The target is a PaaI family thioesterase from an Anaerolineae bacterium, and the sequence shown may be one domain of the protein. The site combines a loop near the N-terminus, nearby helices, strand residues and the C-terminal tail. The binder is a nanobody, numbered sequentially rather than by an antibody scheme. Every structure here, and every gain, loss or tie, comes from computation rather than measurement.

Target sequence: MTHQPIPQMTIEALNAACKNTAMEVMGIEAIAIDDEQIELHMPITNAARQPMGLMHGGINMLLAETAASMHSAYLADMTKEAPVGIEINGSHLRSARDGTVKTVGRVLRRTRSLVFHQVDIYHMESGQLLCSARVTNFFKPLPGTNSADG

Starting nanobody: QVQLVESGGGLVQPGGSLRLSCAASGFTISIATMAWFRQAPGKEREGVSWLFAGFGVTTYVDSVKDRFTISRHNANNTVYLQMNMLKPEDTAIYYCAAILYRFGGGLADVEVYWGQGTQVTVSS

The predicted pose of the binder on its target:
């Protein structure tokens, strides 16, 4: 049984929110989500490439931020708090030129006001780990709405 | 300057309907989470309905579920609360709220703006 505070925040709603954003341009799609993790897929197109034809390392950070932000929106009670990304770091381990990437964002730890994700990005065709990242989101209490803990 | 102006309140008999309006200026409502809150005499202000920015998802407090509907019209920058099957316990001042992300050169800030409220009274 999912402990999701806003049941209407479905994977369909999360993907629909990509319309008219960078996520739509890049072809990012959330494939699966639960209380522990989120999985995204993205094709490597010219939109993702840097001048030497490789997927731009910055796209790894975009994917990690997107995974953690979508998962934070899924986890939050957004009637009382607003998720805010406050830190991202990562290591670029391997490059990819084409194909599809899989991004897996897993909860490392949730406190009363913070959620920490480990985000790993794989090249699906080769199975290689392209990037390992950490993302922190702060669940900021909404002023004047009587959030329980800040 | 952000302003929210509610209208459409009034006196209505039990079982009746009202439509509240919240006209917004100083920002585009599609980028904000828009919400309705209410405060009955002697009680704390409580959230009633929410329309979340970007997601298009709505949610409601259990006591109004299936009776109240939040909606927005982007062209006139207005949010509505359709209230059906009104009960005496729905009597309250209703407030429109806007929850906005604002950047100030660092960590994103979240601010909540409030209207002045509109009275809804449900009684015989």

At the start, the binder's CDR2 loop (Trp50, Phe52, Phe55, Val57) lies against a largely nonpolar target patch that includes Ile6, Met9, Leu14 and Met78. Its CDR3 loop meets the target's Ala82 to Ile86 and Lys140 to Pro143. All substitutions are in the binder, and each design is built on and compared with the running best, initially the starting nanobody.

Problem: For the Phe52→Tyr/Leu107→Ile design, which way, if any, does predicted binding move?

Solution: Sharply downward. In the running best, Phe52 rests on the target's Ile6 and Met78, and Leu107 in CDR3 on its Ile86. The variant cannot be placed on the target with confidence, so there are no new contacts to inspect. An added hydroxyl may suit a greasy patch poorly, or isoleucine's branching may fit badly, but the two effects cannot be separated.

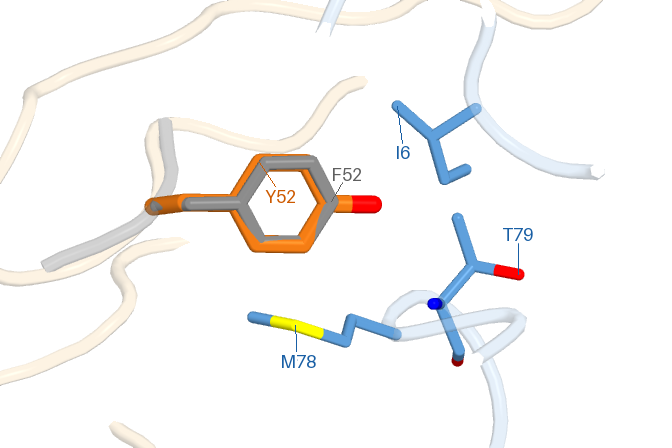
Phe52→Tyr, laid onto the earlier pose near target Ile6, Met78 and Thr79, with the old side chain gray, the new one orange and target residues blue. Only one of the repeated predictions is pictured each time, with dashes for its possible hydrogen bonds; the discussion ignores those that don't recur across predictions.

Problem: Does Phe52→Arg/Thr59→Ala raise binding?

Solution: It doesn't; predicted binding falls steeply, and again no reliable pose emerges. Arginine puts a charge where a ring lay against the target's Ile6 and Met78, a plausible cost. Thr59, also in CDR2, only grazed the target's Ile6, Gln8 and Thr79, though its substitution may contribute.

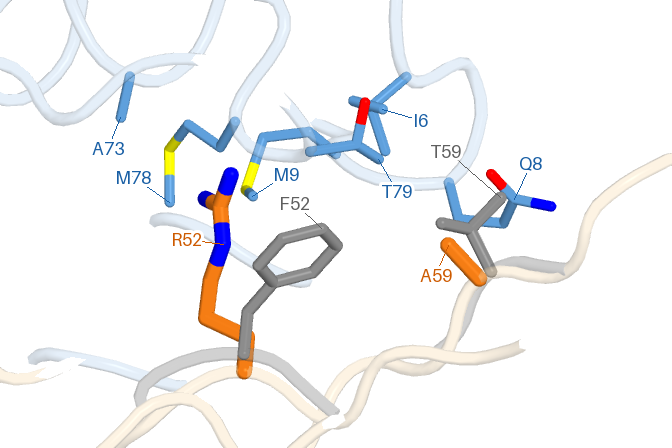
Phe52→Arg/Thr59→Ala, laid onto the earlier pose near target Ile6, Gln8, Met78 and Thr79.

Problem: Is Thr59→Gln likely to harm binding?

Solution: No, it is predicted to be neutral. The longer glutamine settles against the target's Ile6 and Thr79, which threonine only brushed. Closer contact brings no clear gain, perhaps because partly burying a polar amide offsets it. The starting nanobody remains the running best.

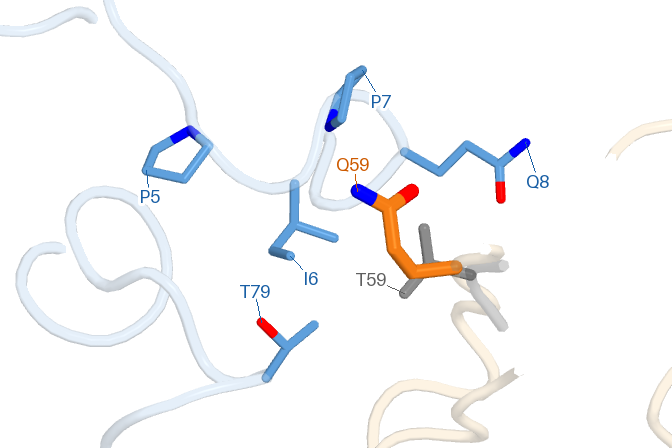
Thr59→Gln beside target Ile6, Gln8 and Thr79.

Problem: What direction does binding take with Phe52→Asn?

Solution: Predicted binding deteriorates greatly, with no trustworthy pose. This substitution stands alone, so the loss belongs to position 52. A small polar side chain probably cannot cover the target's Ile6 and Met78 as phenylalanine does. All three replacements here add polarity, which suggests a need for a nonpolar ring.

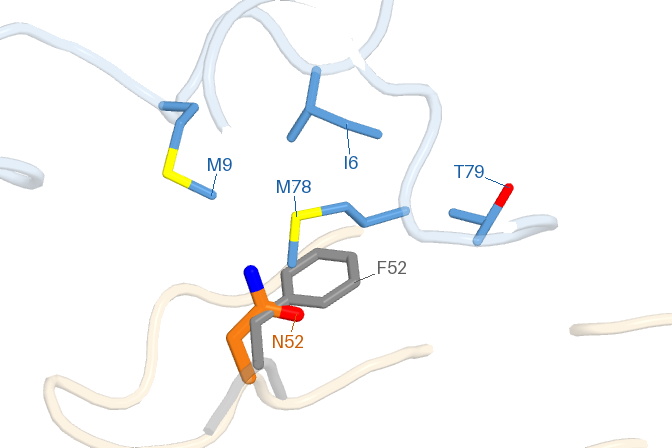
Phe52→Asn, laid onto the earlier pose near target Ile6, Met9, Met78 and Thr79.

Problem: Does Gly54→Ala/Val57→Ile strengthen binding?

Solution: It does, in the prediction. Both substitutions add a carbon to CDR2. Ile57 keeps valine's contacts with the target's Gln8 and Met9 and also reaches Ala13, while Ala54 lightly touches the target's Ala16 as well as Ala17. Nearby, the binder's Phe55 gains contact with Ala13, and its Thr58 makes a backbone hydrogen bond to Gln8. A snugger fit against the alanine-rich helix is a reasonable explanation, though neither substitution can claim it alone. Both are carried forward in the new running best.

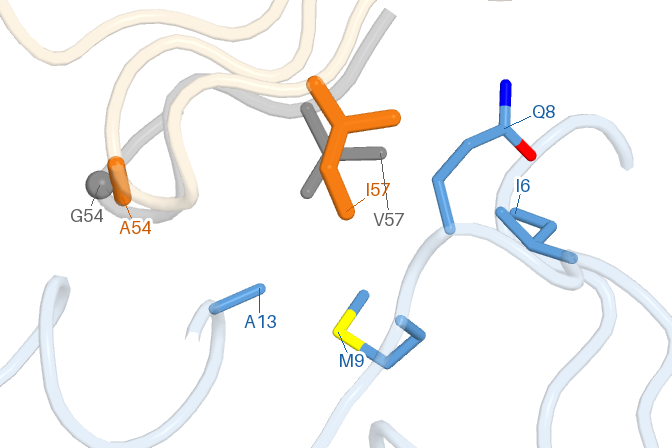
Gly54→Ala/Val57→Ile with target Ile6, Gln8, Met9 and Ala13.

Problem: Would Gly105→Trp/Val110→Ile be expected to hurt binding?

Solution: No, the computed effect is about neutral. In CDR3, Gly105 skimmed the target's Gly85, and the bulky tryptophan finds no lasting contact. Ile110 keeps valine's packing on the target's Ala82 and Lys140 and adds Val84, but the backbone hydrogen bond to Lys140 is gone. The binder's Glu44 also meets the target's Ser147. Gains and losses may cancel, and neither substitution is kept.

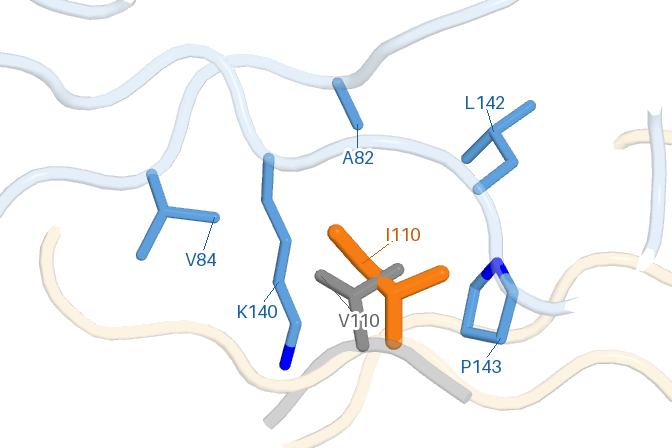
Val110→Ile with target Ala82, Val84 and Lys140.

Problem: For Phe55→Ile/Val110→Ile, does binding go up, go down or hold?

Solution: It is predicted to go far down. Phe55 nestled among the target's Met9, Ala13, Leu14, Ala17, Ala73 and Met78, whereas Ile55 touches only Pro7 and Met78. The pose shifts: the binder's Trp50 leaves Thr79, and its Ile57 trades Gln8 and Met9 for Pro7. Ile110 again packs on the target's Ala82 and Lys140 without the hydrogen bond. Since it was tolerated in the previous design, suspicion falls on position 55.

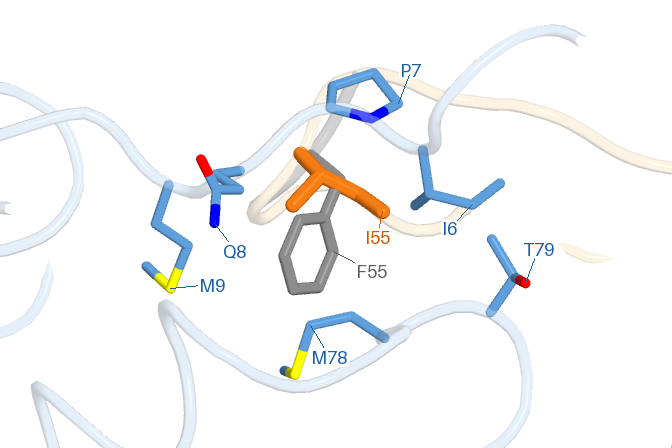
Phe55→Ile, with the old binder laid onto the new pose, near target Pro7, Met9 and Met78.

Problem: Does Tyr101→Leu improve binding?

Solution: It doesn't; predicted binding is flat. Tyr101 in CDR3 hydrogen-bonds to the backbone of the target's Pro83, while leucine has no such side-chain group and holds no steady contact. That bond apparently contributes little overall, perhaps because water can serve both partners about as well. Tyrosine stays.

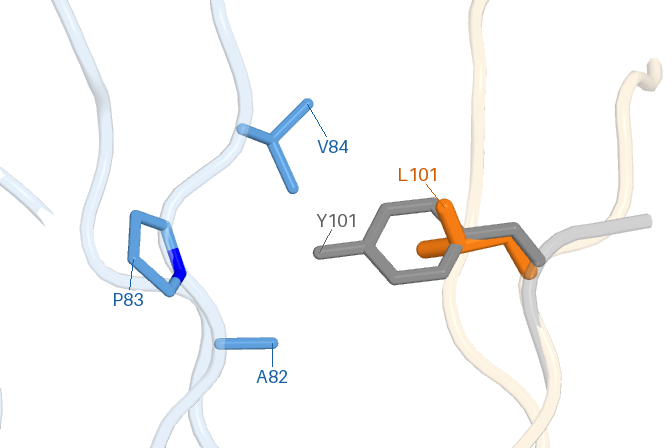
Tyr101→Leu beside target Ala82, Pro83 and Val84.

Problem: Is Phe55→Ile by itself likely to be harmful?

Solution: Yes, the predicted harm is large, and no dependable pose is found. This substitution therefore needs no help from position 110 to do damage. Isoleucine is hydrophobic too, but it is shorter and branched, and probably cannot span the hollow between the target's Met9, Leu14, Ala73 and Met78 as a flat ring does.

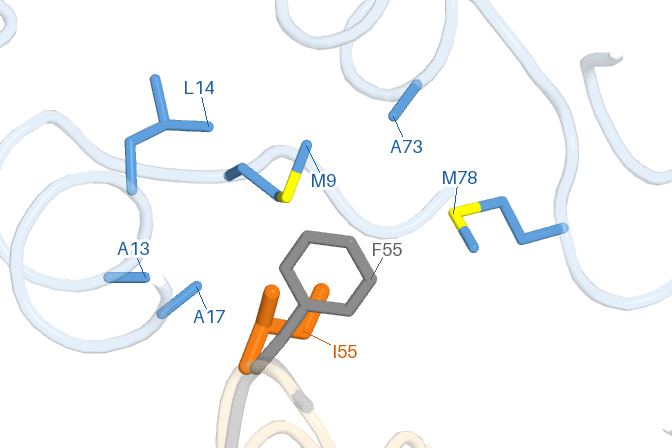
Phe55→Ile among target Met9, Ala13, Leu14, Ala17, Ala73 and Met78.

Problem: Which way does Ile57→Tyr/Tyr101→Val send binding?

Solution: Strongly downward, by prediction. Tyr57 meets the target's Pro7 instead of Gln8, Met9 and Ala13, and Val101 loses the bond to Pro83. The binder's Phe55 comes away from Leu14, and its Thr58 loses the hydrogen bond to Gln8. New contacts from the binder's Asp62 to the target's His3 and Gln4 do not compensate. Because leucine was tolerated at 101, an oversized ring at 57 is the likelier cause, although it is not tested alone.

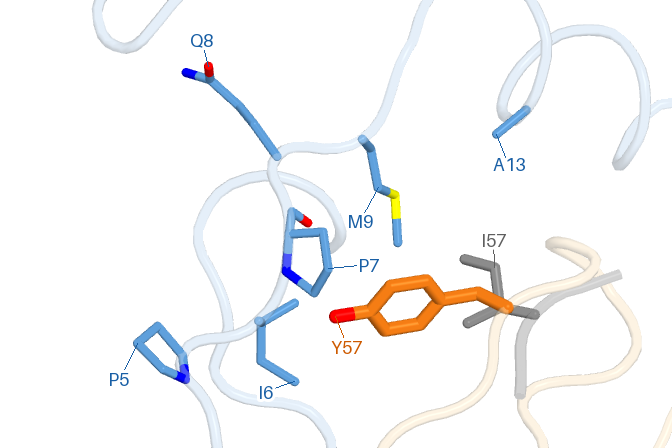
Ile57→Tyr with target Pro7, Gln8, Met9 and Ala13.

Problem: Does Gly106→Tyr raise binding?

Solution: It doesn't; the modelled result is essentially unchanged. Gly106 in CDR3 lay lightly against the target's Val84 and Gly85, and tyrosine forms no persistent contact. As with tryptophan at 105, the added ring seems to find nothing to grip, and it is not kept.

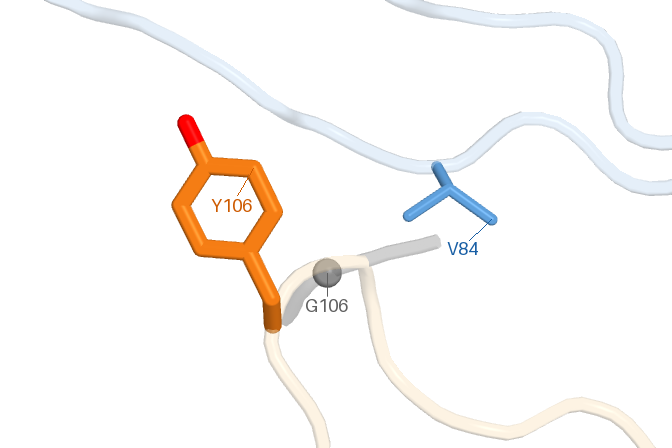
Gly106→Tyr near target Val84.

Problem: Is Phe103→Ala likely to damage binding?

Solution: No, it is predicted to be beneficial. Neither side chain at this CDR3 position touches the target steadily, so the contacts do not explain the gain. Removing an unused ring might alter the loop's preferred shape, but that is conjecture. Ala103 joins Ala54 and Ile57 in the running best.

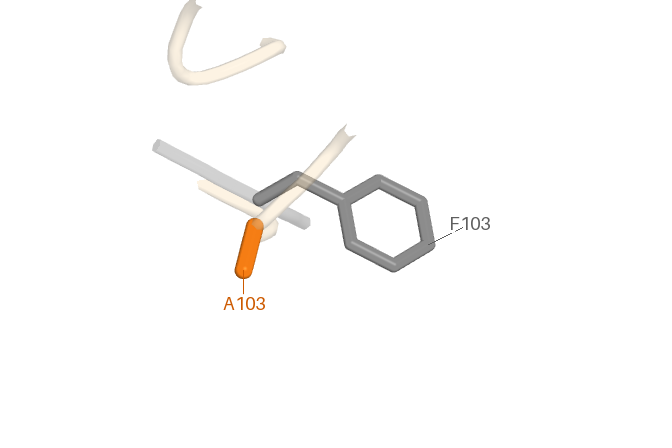
Phe103→Ala, with no target residue close enough to be drawn.

Problem: For Thr59→Tyr, what is the direction of any change in binding?

Solution: Upward: predicted binding improves. Threonine made only glancing contact with the target's Gln8 and Thr79, whereas tyrosine lies against Ile6 and Thr79. Glutamine reached the same residues without benefit in an earlier background, so the broad aromatic face may be what counts. Other contacts change too: the binder's Arg45 gains a hydrogen bond to the backbone of Gly144, while its Phe52 leaves Thr79 and its Ile57 leaves Ile6 and Ala13. Tyr59 is carried forward.

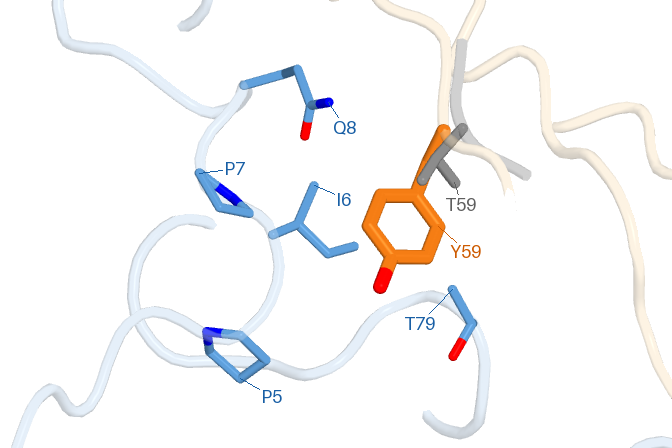
Thr59→Tyr with target Ile6, Gln8 and Thr79.

Problem: With Ala103 and Tyr59 in place, does Phe55→Ile increase binding?

Solution: It doesn't; it lowers predicted binding greatly. Ile55 still touches the target's Met9, Ala13 and Ala17, but misses Leu14 and Ala73, which the ring reached. This supports the inference that the hollow needs phenylalanine's length and shape, even with gains made elsewhere.

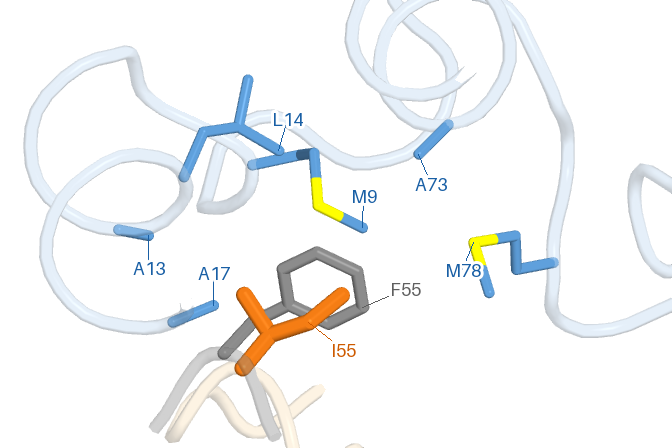
Phe55→Ile with target Met9, Ala13, Leu14, Ala17 and Ala73.

Problem: Is Val110→Ala likely to be harmful to binding?

Solution: Yes, a loss is predicted, though smaller than that at position 55. Alanine retains the backbone hydrogen bond to the target's Lys140 but loses valine's packing on Ala82. The bond from the binder's Arg45 to Gly144 also disappears. With isoleucine tolerated earlier in a paired design, this position seems to need more nonpolar bulk than a methyl group.

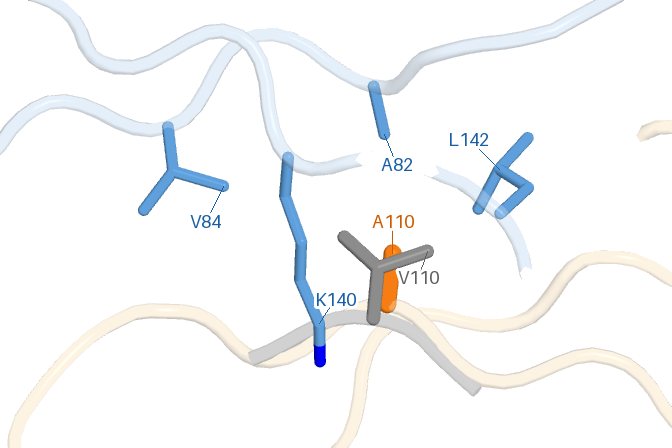
Val110→Ala with target Ala82, Val84 and Lys140.

Problem: How does binding respond to Ile57→Leu?

Solution: There is no directional change in the prediction. Leucine keeps contact with the target's Met9 and exchanges Gln8 for Pro7 and Ala13, while the binder's Ala108 picks up the target's Phe138. Two aliphatic side chains of equal size appear to serve similarly here, and isoleucine stays.

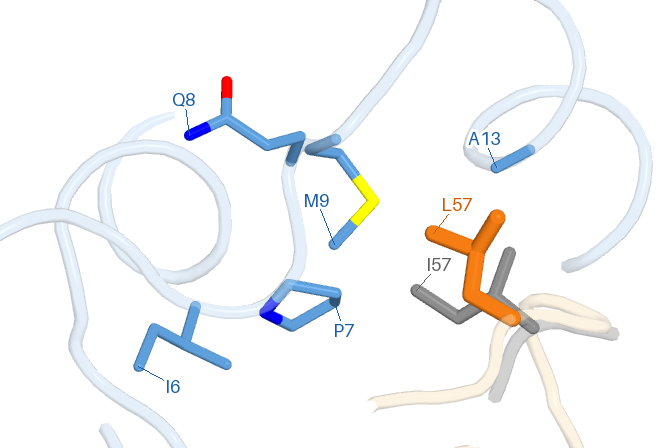
Ile57→Leu with target Pro7, Gln8, Met9 and Ala13.

The best design overall carries Gly54→Ala/Val57→Ile/Thr59→Tyr/Phe103→Ala. It is predicted to bind far better than the starting nanobody, and its interface is modelled with confidence.

Final nanobody: QVQLVESGGGLVQPGGSLRLSCAASGFTISIATMAWFRQAPGKEREGVSWLFAAFGITYYVDSVKDRFTISRHNANNTVYLQMNMLKPEDTAIYYCAAILYRAGGGLADVEVYWGQGTQVTVSS

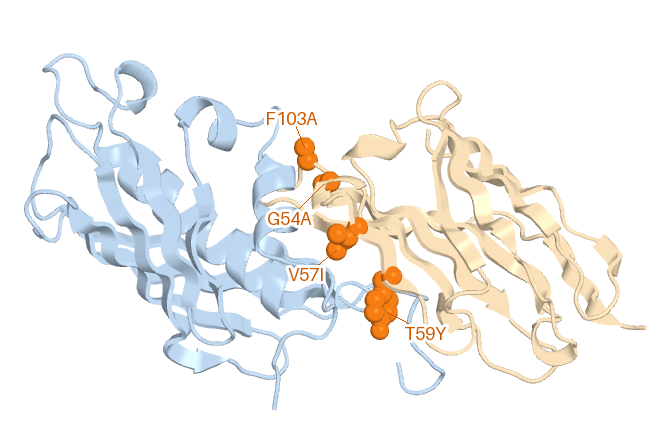
The whole final complex, with the target pale blue, the binder pale orange and the side chains that differ from the start as orange spheres.

For this target, the predictions favor a close-fitting, largely nonpolar CDR2. Phenylalanine at binder position 55 fills the hollow around the target's Met9, Leu14 and Ala73, and another at 52 covers Ile6 and Met78. Tyrosine at 59 suits the target's Ile6 and Thr79, as does a medium aliphatic side chain at 57 beside Met9, with alanine at 54. In CDR3, they favor valine at 110 against the target's Ala82 and, for unexplained reasons, alanine at 103. Binder Ile99, Val112, Phe37 and Trp114 lie along the target's tail, but their importance is untested.

The predictions argue against polar replacements at binder position 52, isoleucine at 55, alanine at 110 and, less certainly, a large ring at 57. Extra aromatic bulk at 105 or 106 shows no predicted benefit.